Side-chain swaps in a minibinder against acetyl-CoA carboxylase

The starting design was a 90-residue helical minibinder set against a sequence from Paucilactobacillus nenjiangensis acetyl-CoA carboxylase, possibly a single domain of that enzyme.

Target: MEETVLTKKVEEDSEIILTRLKVLFKPKSQHRYHIDVVNNIYGKSYNFFFDVYHDKKRERSYPLHSIFNYKIEYLEQVLKLVKQETNLSMAFRGFEGQKWTSGKLIQRKDTHDSQSKG

Starting binder: MEEAREFLEIYIKYFLKFIEDIDDEARAKYQLEDLAEKLGKATDAEELKEVLKPLIEIMEELKKKFKGNPDVEEFLKMLIKFLEALEEEQ

The two are predicted to dock like this:
């Protein structure tokens, strides 16, 4: 019962992120896009932003969603679903010194395979 | 306190990138840039709170100006959660 409720919440969080991303992501030449995941340690949340960068214009940022289940395992489940549907690179801010459940350090930049040779 | 300051620096940075899309008067932008400078100089919790008070006022003004804007509401939600956590650490 609780596992089913958590699975639905993970899917709901990921769907909100993806839906907002589809509204905001309109690929244009000379534009770069990435997702920022910010660790709000004080507020106990993970805040997602969509960043748009253009060489001749200022960066723009739009909020995607906030996850209030403040467990790295939960974040990993949401990220797994998001990464299945988007190739955008992700940056992780405020996670310095923290580790994924695998024990690997959380890198500030998480390169998606389709955007880098690998 | 370092974690709180780091979050607020990031928060203001992302909010500045957002606000240029919706605030043609640049008033909020100037106020936020001033707060970012003060935040970078803050050395204790009291100085941090002196940045938070004007930040809350800016957000409430923007909430009224852009009533129903989900992006403004999301930024406000983030700030409220931060404030609740800050008060609990008292």
């Amino acid at each position: 019962m609780e596992e089913t409720v958590l699975t639905k919440k993970v899917e709901e969080d990921s769907e909100i992120i993806l839906t907002r991303l589809k509204v905001l992501f309109k690929p244009k030449s000379q534009h770069r896009y990435h997702i920022d995941v910010v660790n709000n340690i004080y507020g106990k949340s993970y805040n997602f932003f969509f960043d748009v960068y253009h060489d001749k214009k200022r960066e723009r940022s739009y909020p995607l969603h906030s996850i209030f289940n403040y467990k790295i395992e939960y974040l990993e489940q949401v990220l797994k679903l998001v990464k299945q549907e988007t190739n955008l690179s992700m940056a992780f801010r405020g996670f310095e010194g923290q580790k994924w459940t695998s024990g690997k350090l959380i890198q500030r930049k998480d390169t998606h395979d389709s955007q880098s040779k690998g | 306190m370092e974690e709180a300051r780091e979050f607020l620096e990031i928060y203001i940075k992302y909010f500045l990138k957002f606000i240029e899309d919706i605030d043609d008067e640049a008033r909020a932008k100037y106020q936020l840039e001033d707060l970012a400078e003060k935040l970078g100089k803050a050395t204790d919790a009291e100085e941090l709170k002196e940045v938070l008070k004007p930040l809350i006022e800016i957000m409430e003004e923007l909430k009224k100006k852009f009533k129903g804007n989900p992006d403004v509401e999301e930024f406000l939600k983030m700030l409220i959660k931060f404030l609740e956590a800050l008060e609990e650490e008292q």

The binder laid helices 1 and 4 across the target's strands and adjoining loops. Helix 1 ran from target Ile41 and Tyr42, past Val38 and Asp36, to a charged stretch at Arg58, Glu59 and Arg60. Helix 4 covered target Pro63, Phe49 and Phe68 and ended at Tyr42. All structures and binding changes described here were computed, not measured. Each trial modified the best design so far, called the current lead.

Trial 1. Glu20→Val and Glu74→Ser made predicted binding weaker. Binder Glu20 had formed salt bridges with target Arg58 and Arg60, while Glu74 had rested on target Pro63 and hydrogen-bonded to Ser66. The variant could not be placed reliably, so the loss could not be traced to either swap.

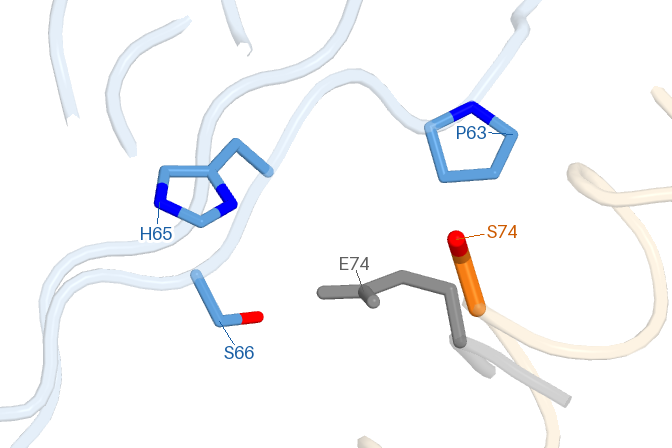
Glu74→Ser near target Pro63, His65 and Ser66, with the old side chain gray, the new one orange and target residues blue. In every panel, a dashed line is a polar contact in that particular model; some don't hold up in repeat predictions, and the text doesn't count them.

Trial 2. With Asp71→Ile, Glu74→Ile and Phe75→Arg introduced, binding was expected to weaken sharply. All three helix 4 residues had touched target Pro63, with Asp71 also pairing with target Arg20 and Phe75 covering Phe49. No dependable pose emerged, though a charged arginine plausibly suited that nonpolar patch poorly.

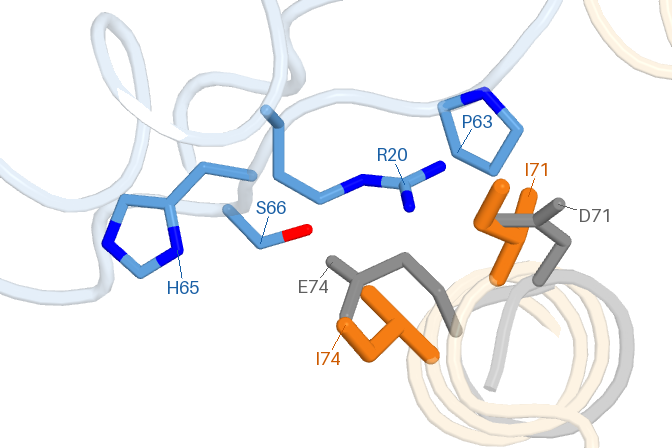
Glu74→Ile and Asp71→Ile, laid onto the earlier design's pose, near target Arg20, Pro63, His65 and Ser66.

Trial 3. Tyr11→Phe, Tyr14→Lys and Lys17→Asn yielded a binder modelled to grip far more firmly, and it became the current lead. Binder Tyr14 had hydrogen-bonded to target Asp36 and Arg93. Lys14 instead formed salt bridges with both Asp36 and Asp51, while its long chain stayed against Phe49. Matching those two acids probably outweighed the like charge of nearby Arg93, although the swap was not tested alone. Binder Asn17 still lay along target Glu59, Arg60 and Ser61 but gave up the salt bridge to Glu59. Position 11 made no lasting contact in either form.

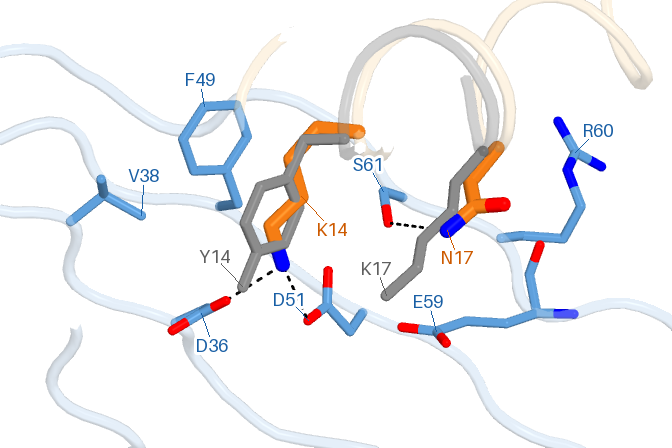
Tyr14→Lys and Lys17→Asn among target Asp36, Val38, Phe49, Asp51, Glu59, Arg60 and Ser61.

Trial 4. Phe7→Leu, Lys14→Ala and Phe18→His made computed binding much weaker. Binder Phe7 had covered target Val38 and Asn40, and Phe18 had leaned on Tyr62. The new pose was uncertain, but alanine could not replace the salt bridges of Lys14, a likely part of the cost.

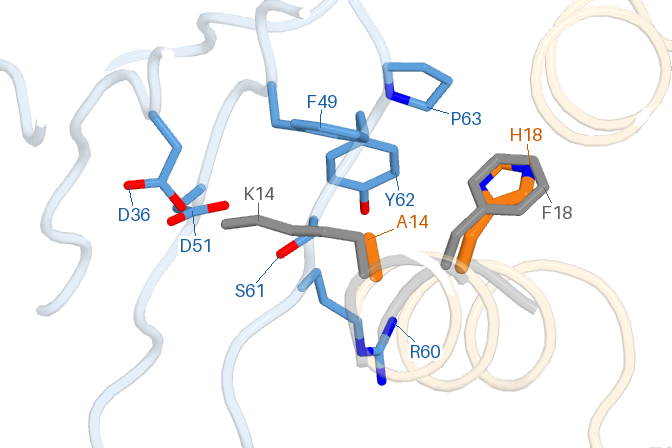
Lys14→Ala and Phe18→His near target Asp36, Phe49, Asp51 and Arg60 through Pro63.

Trial 5. When Lys13→Arg, Asn17→Tyr and Lys29→Glu were introduced, binding was predicted to weaken. Binder Tyr17 met the same target residues as Asn17, position 13 lost only a faint touch on target Glu59, and position 29 stayed clear of the target. These contacts left the decline unexplained.

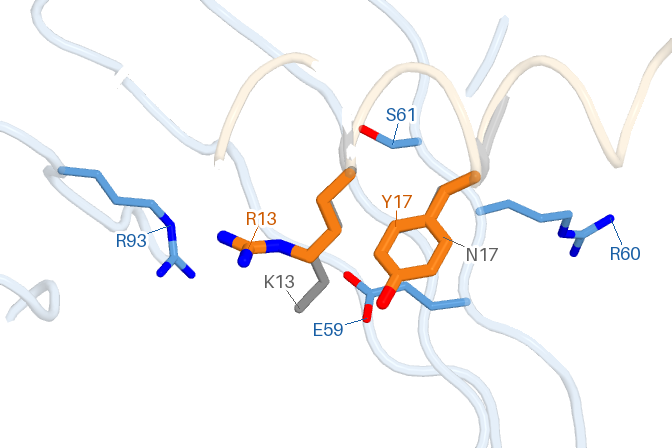
Asn17→Tyr and Lys13→Arg beside target Glu59, Arg60, Ser61 and Arg93.

Trial 6. Asn17→Gln, Glu20→Ala and Lys29→Asn gave a less firm predicted grip than the current lead's. Binder Gln17 added a hydrogen bond to target Glu59, and position 29 remained out of contact. Ala20, however, only grazed target Arg58 and Arg60, whereas Glu20 had packed and paired with Arg58. Alanine may have been too small to cover that surface.

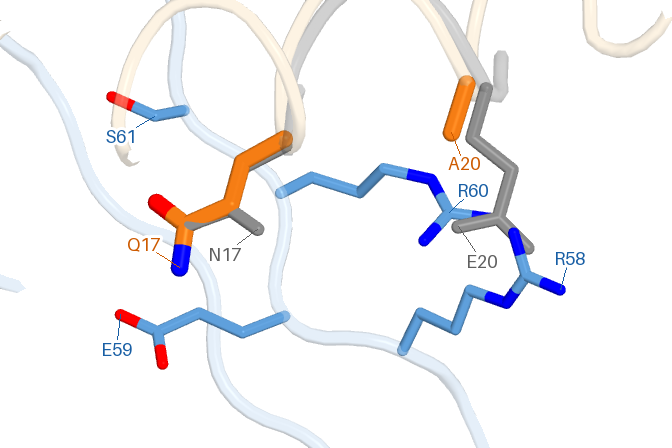
Asn17→Gln and Glu20→Ala along target Arg58 through Ser61.

Trial 7. Ile10→Met and Glu74→Asn weakened modelled binding. Binder Met10 kept target Val38 but traded Arg93 for Phe49. Asn74 still touched target Pro63 but lost the hydrogen bonds to Ser66, including one to its backbone, perhaps because it was shorter than glutamate.

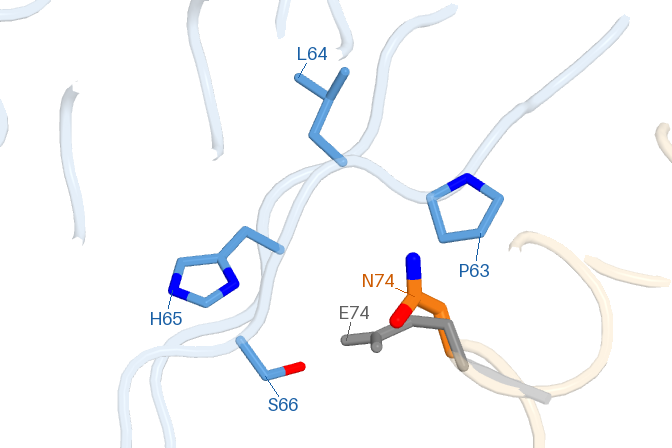
Glu74→Asn beside target Pro63 through Ser66.

Trial 8. With Leu16→Val, Glu47→Gln and Glu89→Leu in place, binding was expected to stay about the same, and the current lead was kept. Binder positions 16 and 47 had no steady partner on the target before or after. Leu89 lay against target Tyr42 as Glu89 had, suggesting that this contact needed no charge.

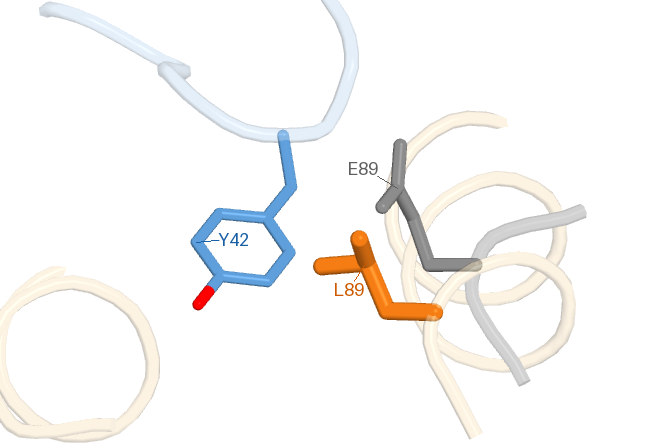
Glu89→Leu next to target Tyr42.

Trial 9. Ile10→Val, Lys13→Arg and Lys14→Leu produced a binder predicted to hold far less firmly. Binder Ile10 had contacted target Val38 and Arg93, while Lys13 had hardly reached the target. No trustworthy pose was found, but leucine offered target Asp36 and Asp51 no countercharge. As in trial 4, a large loss accompanied the removal of Lys14.

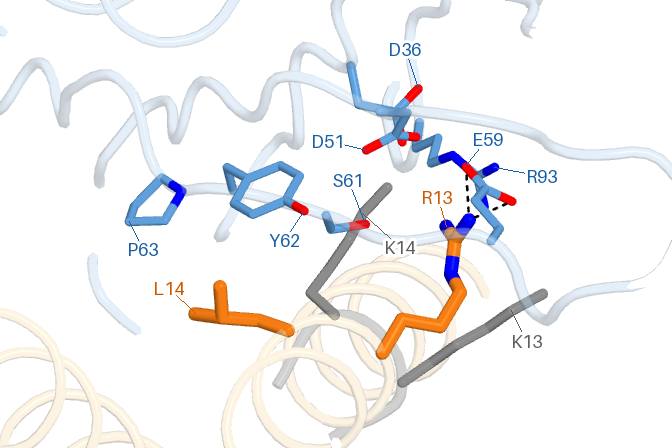
Lys14→Leu and Lys13→Arg near target Asp36, Asp51, Glu59, Ser61 and Arg93.

Trial 10. Phe18→Gln and Phe75→Met made predicted binding weaker. Binder Gln18 left target Tyr62 and merely brushed Ser61, while Met75 kept target Pro63 but lost Phe49. Both swaps removed contact between aromatic rings, which flexible side chains apparently could not replace.

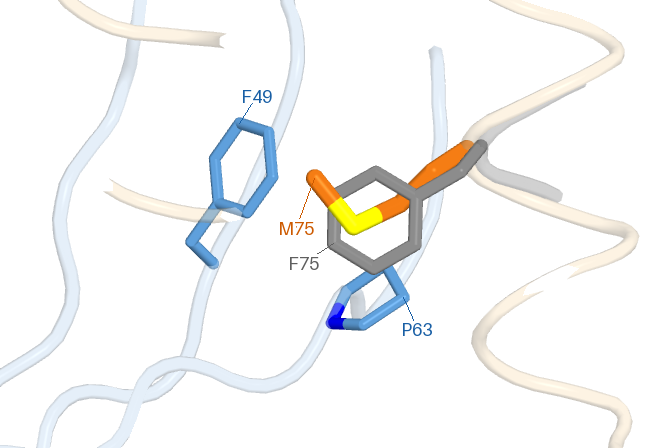
Phe75→Met by target Phe49 and Pro63.

Trial 11. Introducing Asp71→Leu and Glu89→Phe left computed binding essentially unchanged, so neither was retained. Binder Leu71 packed against target Arg20 and Pro63. The salt bridge to Arg20 passed from binder Asp71 to Glu74, which may have compensated. Phe89 simply maintained the contact with target Tyr42.

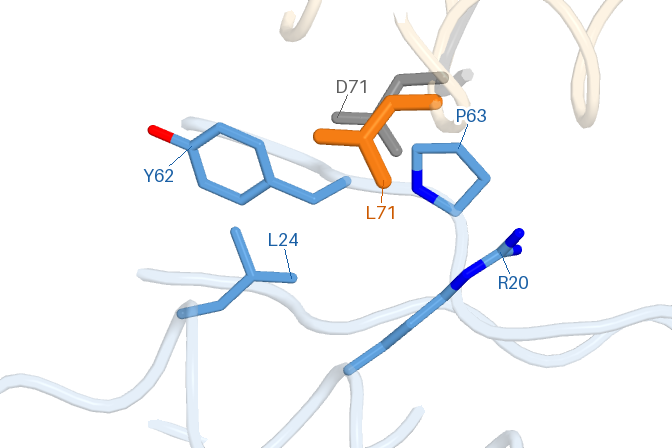
Asp71→Leu among target Arg20, Leu24, Tyr62 and Pro63.

Trial 12. Glu20→Val, Ala26→Gly and Met59→Leu yielded a firmer predicted grip, and this variant became the current lead. Binder Val20 gave up the salt bridge to target Arg58 but packed against both Arg58 and Arg60, whose long side chains offer some nonpolar surface. Binder Gly26, in a loop, and Leu59, in helix 3, made no steady target contact, though indirect effects were possible. Elsewhere, binder Met1 reached target Tyr42 and Phe7 reached Asn47. Valine at 20 had fared worse in trial 1, but in another background and alongside Glu74→Ser.

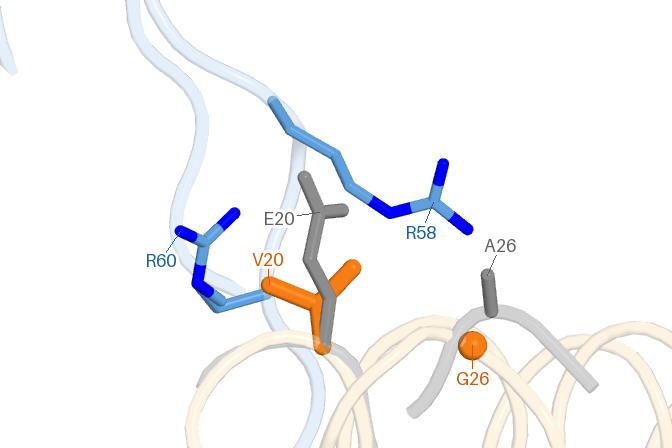
Glu20→Val and Ala26→Gly, shown with target Arg58 and Arg60.

Trial 13. Ala4→Met and Leu86→Val strengthened predicted binding, and both were carried into the current lead. Each binder position touched target Tyr42 before and after, one from helix 1 and the other from helix 4. Growing one side chain while trimming the other may have improved the fit around that ring. Binder Phe82 gained contact with target Asn40 and Gly43, although some interactions disappeared, including a backbone hydrogen bond between binder Asn17 and target Ser61.

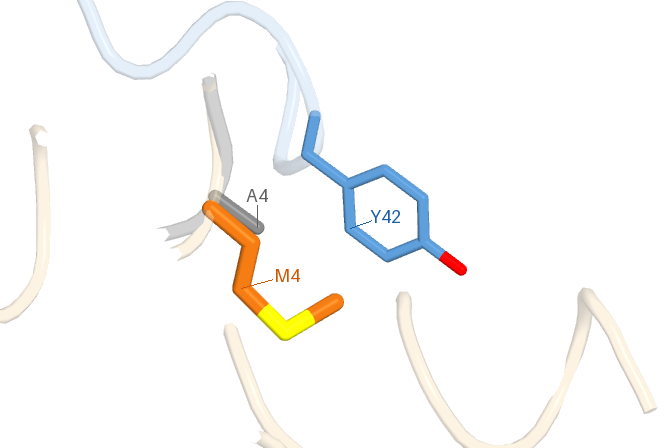
Ala4→Met next to target Tyr42.

Trial 14. With Phe7→Asn and Met78→Val introduced, binding was expected to fall steeply. Binder Phe7 had spread over target Val38, Asn40 and Asn47. Asn7 instead hydrogen-bonded to the target backbone at Asn39 and Ile41, and Val78 lost the contact that methionine had made with target Phe49. Binder Phe11 moved onto target Val38 through Asn40, while Asp71 and Glu74 came off target Pro63, suggesting that the whole binder had shifted.

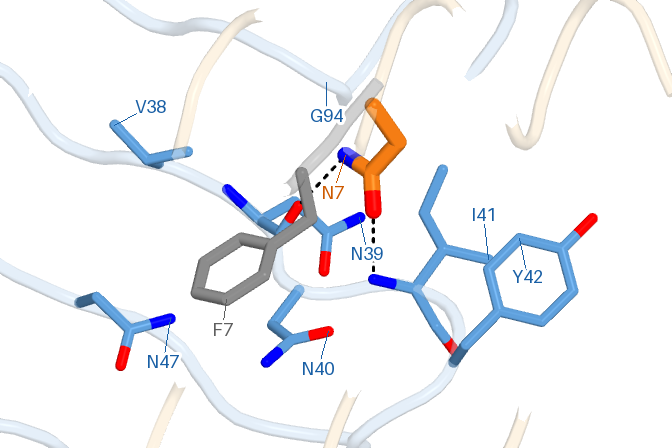
Phe7→Asn among target Val38 through Tyr42, Asn47 and Gly94.

Trial 15. Leu16→Val and Lys29→Val gave a binder modelled to grip much less firmly. Neither binder position had held a steady contact, and both valines only skimmed target Arg58. Farther away, binder Phe7 lost target Asn47, and Phe82 lost Asn40 and Gly43. Valine favors helices less than the residues it replaced, but Val16 had been tolerated in trial 8, and the contacts did not account for so large a drop.

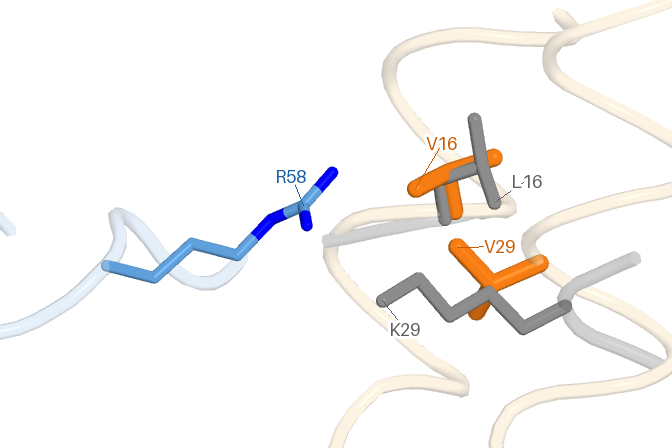
Lys29→Val and Leu16→Val near target Arg58.

Trial 16. Phe7→Asn and Ile22→Leu made predicted binding far weaker. Binder position 22 stayed off the target, while Asn7 and Phe11 rearranged as in trial 14. Binder Met78 lost target Phe49 even though it was unchanged. The repeated pattern suggested that the Phe7 ring helped seat both helices, and that new hydrogen bonds were a poor substitute.

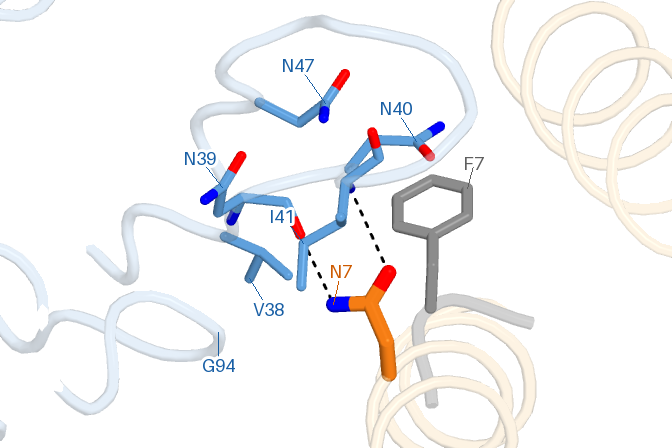
Phe7→Asn among target Val38 through Ile41, Asn47 and Gly94.

The best design overall came from trial 13. It carried Ala4→Met, Tyr11→Phe, Tyr14→Lys, Lys17→Asn, Glu20→Val, Ala26→Gly, Met59→Leu and Leu86→Val, had a confidently modelled interface, and was predicted to bind far better than the start.

Final binder: MEEMREFLEIFIKKFLNFIVDIDDEGRAKYQLEDLAEKLGKATDAEELKEVLKPLIEILEELKKKFKGNPDVEEFLKMLIKFLEAVEEEQ

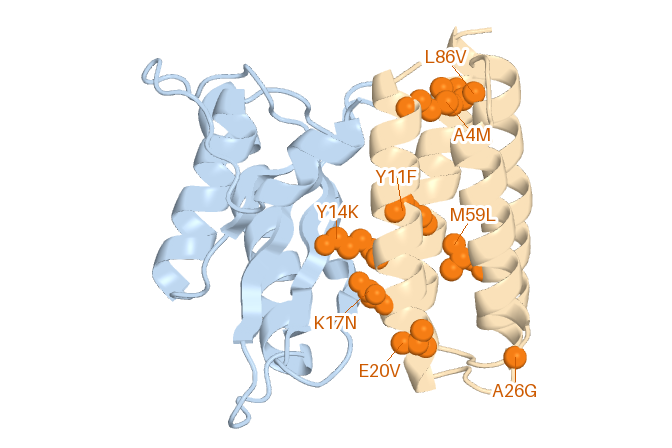
The final complex, with the target pale blue, the binder pale orange and side chains that differ from the start as orange spheres.

Because swaps came in groups, the lessons for individual positions remained inferences. The predictions favored lysine at binder position 14, facing target Asp36 and Asp51, and phenylalanine at 7, 18 and 75, covering target Val38, Tyr62 and the Phe49–Pro63 patch respectively. They favored nonpolar Met4, Phe82 and Val86 around target Tyr42, with Ile10 on target Val38 and Met78 on Phe49. At the polar edge, the preferred binder had a compact Asn17, Val20 against target Arg58, Asp21 paired with Arg60, and Glu74 over Pro63. Binder positions 71 and 89 accepted nonpolar replacements without evident gain. The changes to avoid, on these predictions, were stripping the charge from position 14, replacing the contacting aromatic rings with small or polar side chains, and shortening Glu74.